User: What is the target, and where does the binder sit?

Model: It is thioredoxin from Salipaludibacillus keqinensis, possibly just one domain of the protein. The site is a largely helical surface with exposed hydrophobic side chains and some polar ones around them.

User: Here are the sequences, the binder being a 63-residue minibinder.

Target: MKLSNGKCRAFLASFISNVVNHKRNCTPLNQFLQCLNLQVIKIAQRKGIKIMVAPNFSLKVMDSHEERSLEDFQGQALLITFWVSWCPDCQRDLTNKQKLYQSMQTNDLEMLMIHVPGRESNEEAGKKYYDENEFTFPVVVDEDTKMYDKYQCMSVPTTFLLNKEHEIVGRFNDKASFQQMVAEIGNVLSQ

Starting binder: SEFLDLTDEEFRKIRAIVDRYARIEAERRAREYPELGDYDRHYEQVRREYIEILREFGIKWRP

Folding the sequences together gives this model.
């Protein structure tokens, strides 16, 4: 049985209640539980845990009636980027992502760019920018900001790295270096 | 149930915590309940109790 967030939170809540109700520092059992809990927190921090399963989606391919969903990429690590056409940080990021896309020689990693029309002033701006730059990476179009919001994006560009189980193992904003992102991709693929 | 994947160093720290607090409690039980056993008997009892608690935290004991 996997230790889930719900079971972990219920146990911790019971532990805190016991400490409050039994005078904080008196018994070896309470001291043991406190020390143990601190070590478990350190282990979770070392692993970078939050184990967050990526939200599912089914979105239309840009300029197409075809749809792509998260399930289409089962068995593959996935690099997802939310972007808009007007943002200078997105423009720099997409240029780097195009270079990465063209250099990829493995089917173990796929790239999917999610255009966010709800953050555009013009519904056609994303397609126009894509065509003008002759990009070749695959793009799907969000429903307004629906998936942008579900992924809890705070800005553009935001990039998520998913492992082969489609758990989110990396999150990168405009401040993350491209070299840092490539290094994390390497870690995922070397499992 | 699923267990956390601990490094050898992380497990050694967990083992030291179990030992430390089991010794303290066993000393108290040996003083207050000598009819139930000596220090060694109390220590083994407490150690088993604390090891079982580790399972609730997702930690598998390594013999």
């Amino acid at each position: 049985m996997k230790l889930s967030n719900g079971k972990c939170r219920a146990f911790l809540a019971s532990f805190i209640s016991n400490v409050v109700n039994h005078k904080r520092n008196c018994t070896p059992l309470n001291q043991f539980l406190q020390c143990l809990n601190l070590q478990v927190i350190k282990i979770a921090q070392r692993k970078g845990i939050k184990i967050m399963v990526a939200p599912n989606f089914s979105l239309k391919v840009m300029d197409s009636h075809e749809e792509r969903s998260l399930e289409d990429f089962q068995g593959q690590a996935l690099l997802i980027t939310f972007w808009v056409s007007w943002c200078p940080d997105c423009q720099r990021d997409l240029t780097n992502k195009q270079k990465l896309y063209q250099s990829m020689q493995t089917n173990d990693l796929e790239m999917l760019m999610i255009h966010v029309p709800g953050r555009e002033s013009n519904e056609e701006a994303g397609k126009k920018y894509y065509d003008e730059n002759e990009f070749t990476f695959p793009v799907v179009v969000d429903e307004d900001t629906k998936m942008y919001d579900k992924y809890q994006c705070m800005s553009v560009p935001t990039t998520f790295l998913l492992n082969k189980e489609h758990e989110i193992v990396g999150r990168f904003n405009d401040k993350a270096s491209f070299q840092q992102m490539v290094a994390e991709i390497g870690n995922v693929l070397s499992q | 149930s699923e267990f956390l994947d601990l490094t050898d160093e992380e497990f050694r720290k967990i083992r030291a915590i179990v030992d430390r607090y089991a010794r303290i409690e066993a000393e108290r039980r040996a003083r207050e309940y000598p009819e139930l056993g000596d220090y060694d008997r109390h220590y083994e009892q407490v150690r088993r109790e604390y090891i079982e608690i580790l399972r609730e935290f997702g930690i598998k004991w390594r013999p």

How do they meet?

Model: Two binder helices lie against the target's stretch from Pro28 to Arg46, which includes Phe32 and Leu36. Every structure and binding outcome here is computed, and none is measured. Each trial is compared with the parent sequence, the best design up to that point.

User: If the binder's Tyr21 to Arg variant were built, would it beat the starting design?

Model: Probably not; they are predicted to be even. In the first helix, Tyr21 lies against the target's Pro28, Gln31, Phe32 and Cys35. Arginine keeps Phe32 and hydrogen-bonds to Gln31, while the binder shifts and gains contacts near the target's N-terminus. These may offset the lost packing. The parent sequence stays.

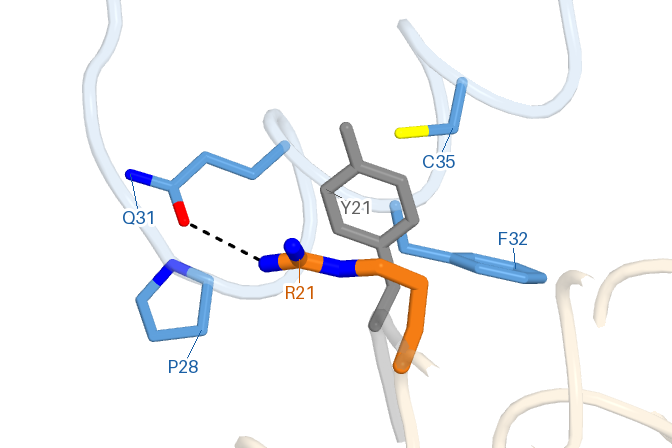
Tyr21 to Arg near target Pro28, Gln31, Phe32 and Cys35, with the old side chain gray, the new one orange and target residues blue. These views use one predicted model apiece and draw its polar contacts as dashes; the text goes by what most predictions agree on, which may be fewer bonds.

User: Does Tyr50 to Trp make a stronger binder or a weaker one?

Model: A weaker one, by prediction. Tyr50, in the second helix, touches the target's Leu29 and Phe32. The variant has no reliable modelled placement, so the larger ring may not fit these surroundings.

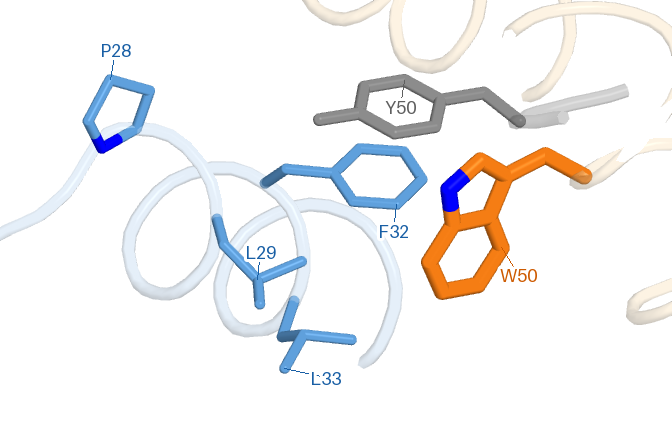
Tyr50 to Trp near target Pro28, Leu29, Phe32 and Leu33.

User: With Glu56 to Met, would the binder hold on more firmly?

Model: No, about as firmly as before in the predictions. Glu56, in the second helix, rests on the target's Phe11. Methionine only grazes the target's Leu3 and Cys8, apparently finding little surface to cover.

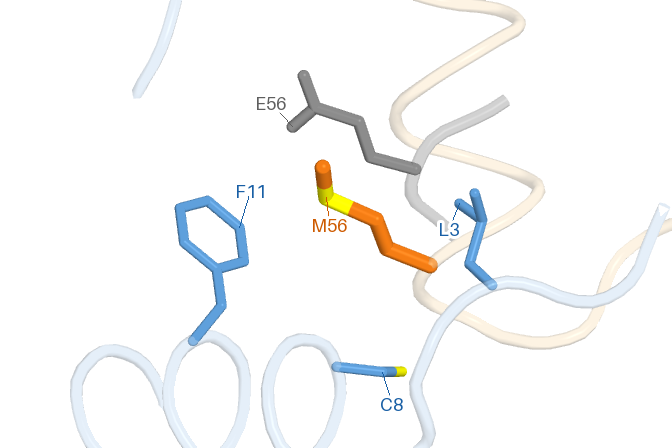
Glu56 to Met near target Leu3, Cys8 and Phe11.

User: Does binding get worse or better with Phe57 to Lys?

Model: Better, the predictions say. Phe57 touches the target's Phe11, Leu33, Leu36, Asn37 and Val40. Lysine keeps Leu36, hydrogen-bonds to Asn37 and forms a salt bridge with target Glu184. Its carbon chain and charged tip plausibly suit this border between hydrophobic and polar surface. The binder also shifts, bringing its Ile53 onto target Gln180 and its Glu56 onto target Ala176. This becomes the parent sequence.

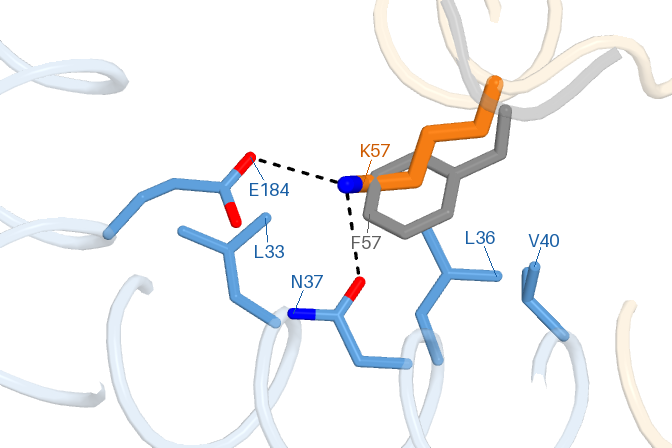
Phe57 to Lys near target Leu33, Leu36, Asn37, Val40 and Glu184, with the old binder laid onto the new pose.

User: Would Tyr50 to Trp beat this new parent sequence?

Model: Probably not; it is expected to fall short. Tyrosine here touches only the target's Phe32, and tryptophan adds Leu33. But the binder moves, with losses that include its Ile14 leaving target Leu36 and its Tyr21 leaving target Gln31. Accommodating the ring may cost more than it gains.

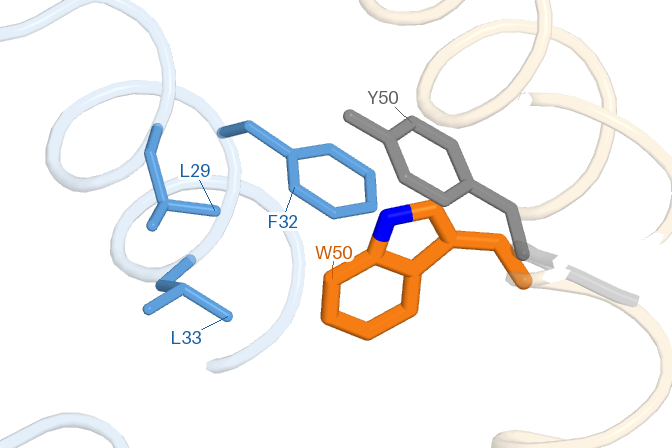
Tyr50 to Trp near target Leu29, Phe32 and Leu33, with the old binder laid onto the new pose.

User: Is the Tyr39 to Phe variant stronger or weaker?

Model: Neither; it is predicted to bind equivalently. Neither ring at this second-helix position makes lasting contact with the target, so removing the hydroxyl seems to matter little, despite some contact changes elsewhere.

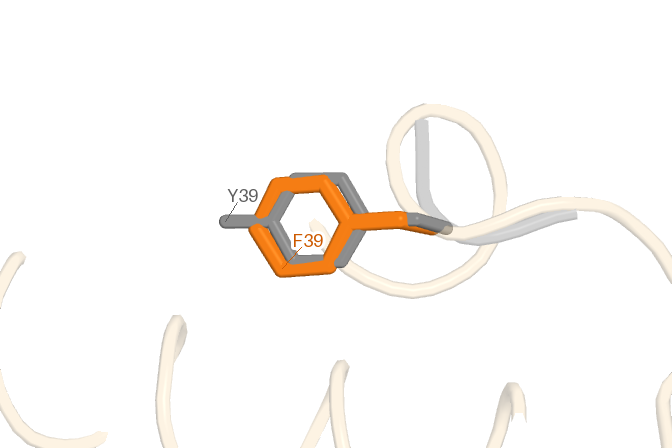
Tyr39 to Phe, with the old binder laid onto the new pose and no target residue close enough to draw.

User: Would Tyr21 to Ile give a firmer hold?

Model: No, a far looser one is predicted. Tyrosine spans the target's Gln31, Phe32 and Cys35, whereas the isoleucine variant cannot be placed with confidence. A shorter, branched side chain probably cannot reproduce the ring's reach and flat face.

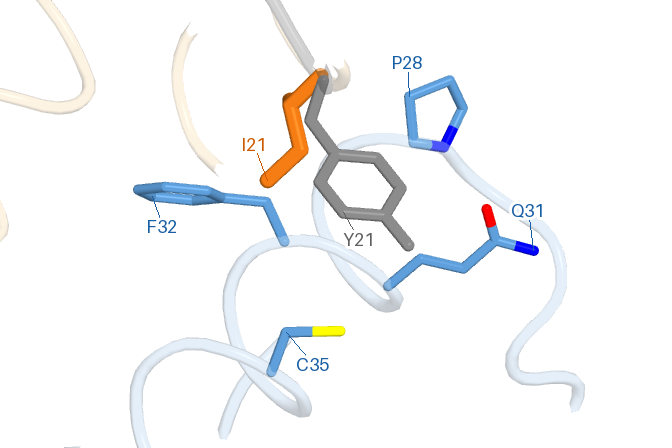
Tyr21 to Ile laid onto the earlier pose, near target Pro28, Gln31, Phe32 and Cys35.

User: Is binding worse or better with Glu25 to Asp?

Model: Most likely neither, as modelled. Glu25, in the first helix, just brushes the target's Pro28. The shorter aspartate settles against it, as does the binder's Arg28, but this extra contact seems to count for little. The parent sequence is unchanged.

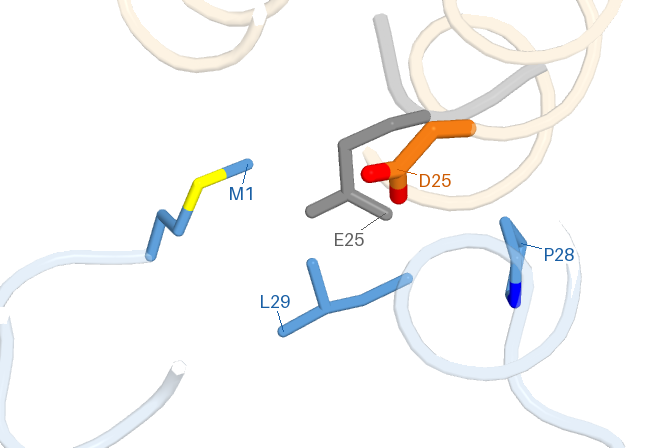
Glu25 to Asp near target Met1, Pro28 and Leu29.

User: Suppose Glu56 to Met were made now, alongside Lys57. Would it beat the parent sequence?

Model: Most likely, yes, by prediction. Glu56 now touches the target's Ala176 and hydrogen-bonds to Gln180. Methionine gives up that bond but keeps Ala176, while the binder's Ile53 gains target Leu33 and its Lys57 gains target Val40. The earlier shift may explain why this replacement now helps, since it offers a nonpolar side chain a surface to lie on. Met56 is carried forward.

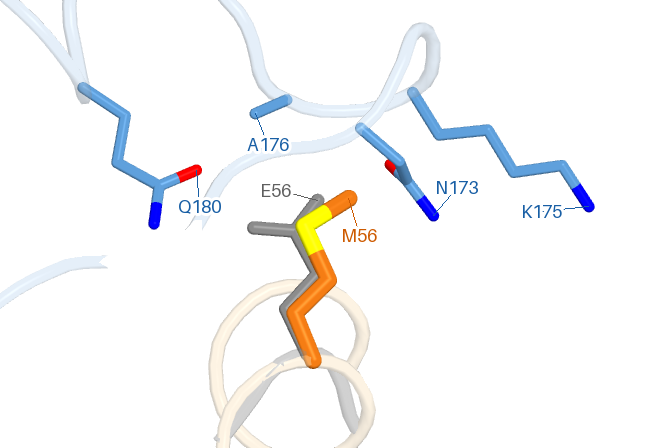
Glu56 to Met near target Asn173, Lys175, Ala176 and Gln180.

User: On that background, is Tyr21 to Arg stronger or weaker?

Model: Weaker, in the predictions. Arginine again hydrogen-bonds to the target's Gln31 and touches Phe32, but loses Cys35. The binder's Ile24 also leaves target Pro28. The N-terminal contacts gained in the first trial do not reappear, so perhaps too little compensates for the missing ring.

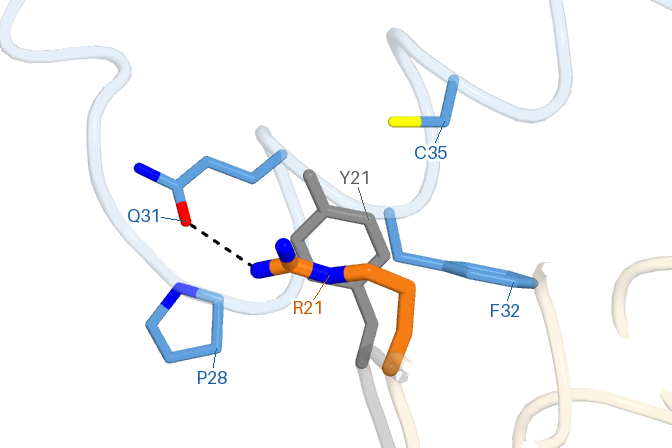
Tyr21 to Arg near target Pro28, Gln31, Phe32 and Cys35.

User: Would Ile17 to Gly together with Ile53 to Val hold on more firmly?

Model: No, much less firmly, as computed. Ile17, in the first helix, covers the target's Phe32 and Cys35, while glycine scarcely reaches Phe32. Valine at 53 keeps the target's Phe32 and Gln180 but loses Leu33. Both replacements remove hydrophobic bulk, and glycine tends to destabilize helices, but their effects cannot be separated here.

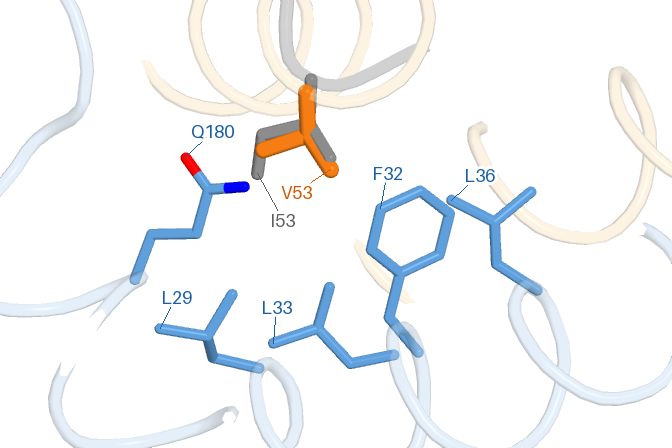
Ile53 to Val near target Leu29, Phe32, Leu33, Leu36 and Gln180.

User: With Met56 and Lys57 both present, does Tyr50 to Trp make binding worse or better?

Model: Much worse, by prediction. Tyrosine rests on the target's Phe32, while the tryptophan variant finds no dependable position on the target. Crowding is again a possible cause.

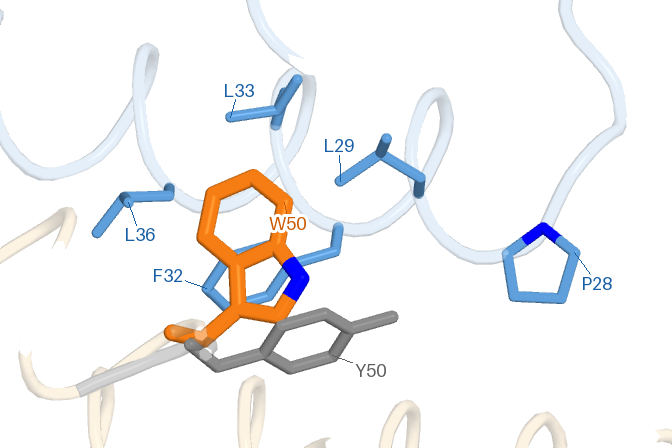
Tyr50 to Trp laid onto the earlier pose, near target Pro28, Leu29, Phe32, Leu33 and Leu36.

User: Would a variant with Tyr21 to Ala and Glu25 to Leu beat the parent sequence?

Model: Probably not; it is predicted to fall far short. The ring that covers the target's Gln31, Phe32 and Cys35 is gone, as is the glutamate that grazes its Met1 and Pro28, and no convincing complex emerges. Losing tyrosine is a plausible cause given the other trials at 21, though leucine may contribute.

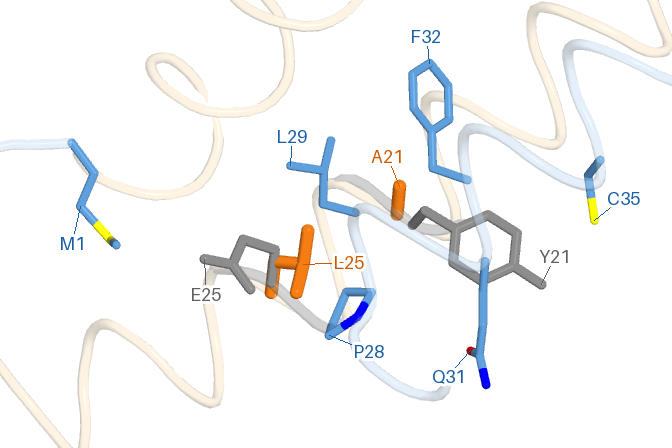
Tyr21 to Ala and Glu25 to Leu laid onto the earlier pose, near target Met1, Pro28, Leu29, Gln31, Phe32 and Cys35.

User: Does Lys13 to Arg give a stronger binder or a weaker one?

Model: Neither; the expected binding is equivalent. Both positively charged side chains only skim the target's Gln39 from the first helix. The parent sequence stays.

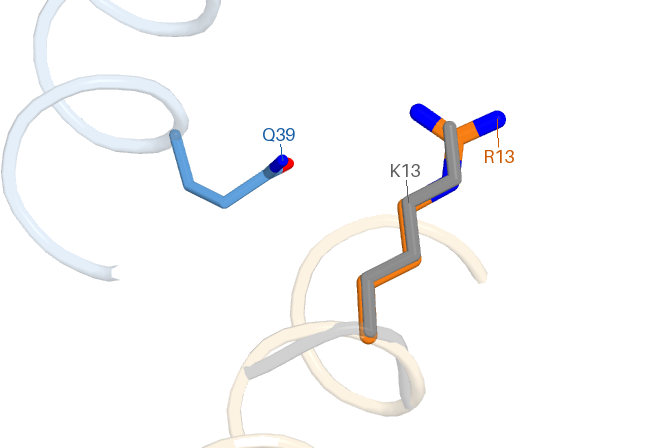
Lys13 to Arg near target Gln39.

User: Would Tyr50 to Trp combined with Leu54 to Val tighten the hold?

Model: Yes, a firmer hold is predicted. Where tyrosine touches only the target's Phe32, tryptophan now covers Pro28, Leu29 and Phe32. Valine, a helical turn away, keeps leucine's contact with target Leu36, although the binder's Ile53 loses target Leu33. Since Trp50 alone fares worse, the smaller neighbor may make room for the ring. Val54 is never tried alone, so its own contribution is unknown. Both are kept.

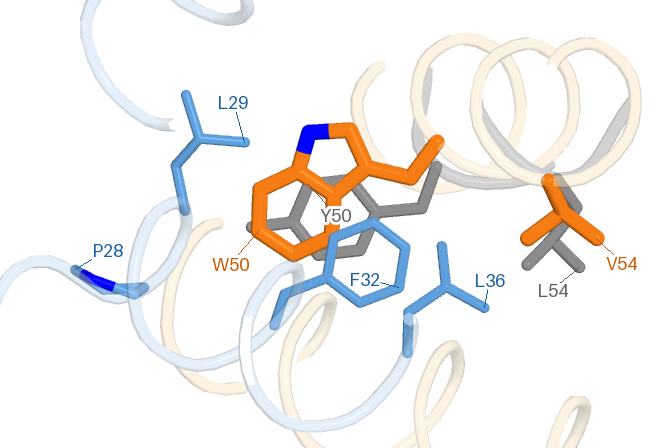
Tyr50 to Trp and Leu54 to Val near target Pro28, Leu29, Phe32 and Leu36.

User: Which design is best overall?

Model: The one carrying Trp50, Val54, Met56 and Lys57. It is predicted to bind far better than the start, with a confidently modelled interface.

Final binder: SEFLDLTDEEFRKIRAIVDRYARIEAERRAREYPELGDYDRHYEQVRREWIEIVRMKGIKWRP

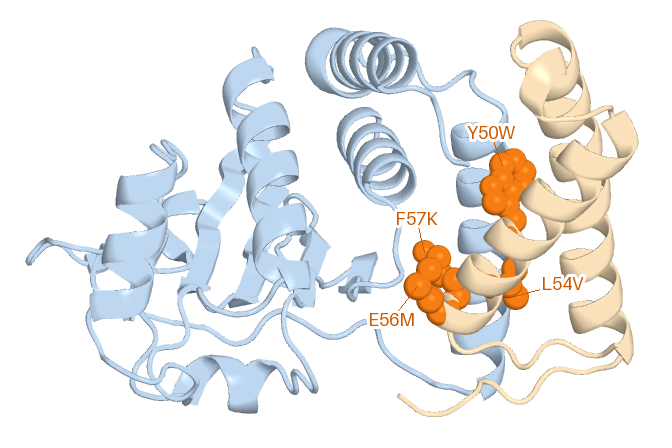
The whole final complex, with the target pale blue, the binder pale orange and side chains that differ from the start as orange spheres.

User: What does this target want from a binder?

Model: The predictions favor hydrophobic cover around the target's Phe32 and Leu36, supplied by binder Ile14, Ile17, Val18, Tyr21, Trp50, Ile53 and Val54. At the edges, they favor lysine at 57 to reach target Asn37 and Glu184 and, with that in place, methionine at 56 against target Lys175 and Ala176. Binder Glu10 also forms a salt bridge with target Arg46, though no trial tests it.

They disfavor giving up the ring at 21, trimming 17 and 53 together, and placing tryptophan at 50 while leucine remains at 54. Conservative replacements at binder positions 13, 25 and 39 make little predicted difference.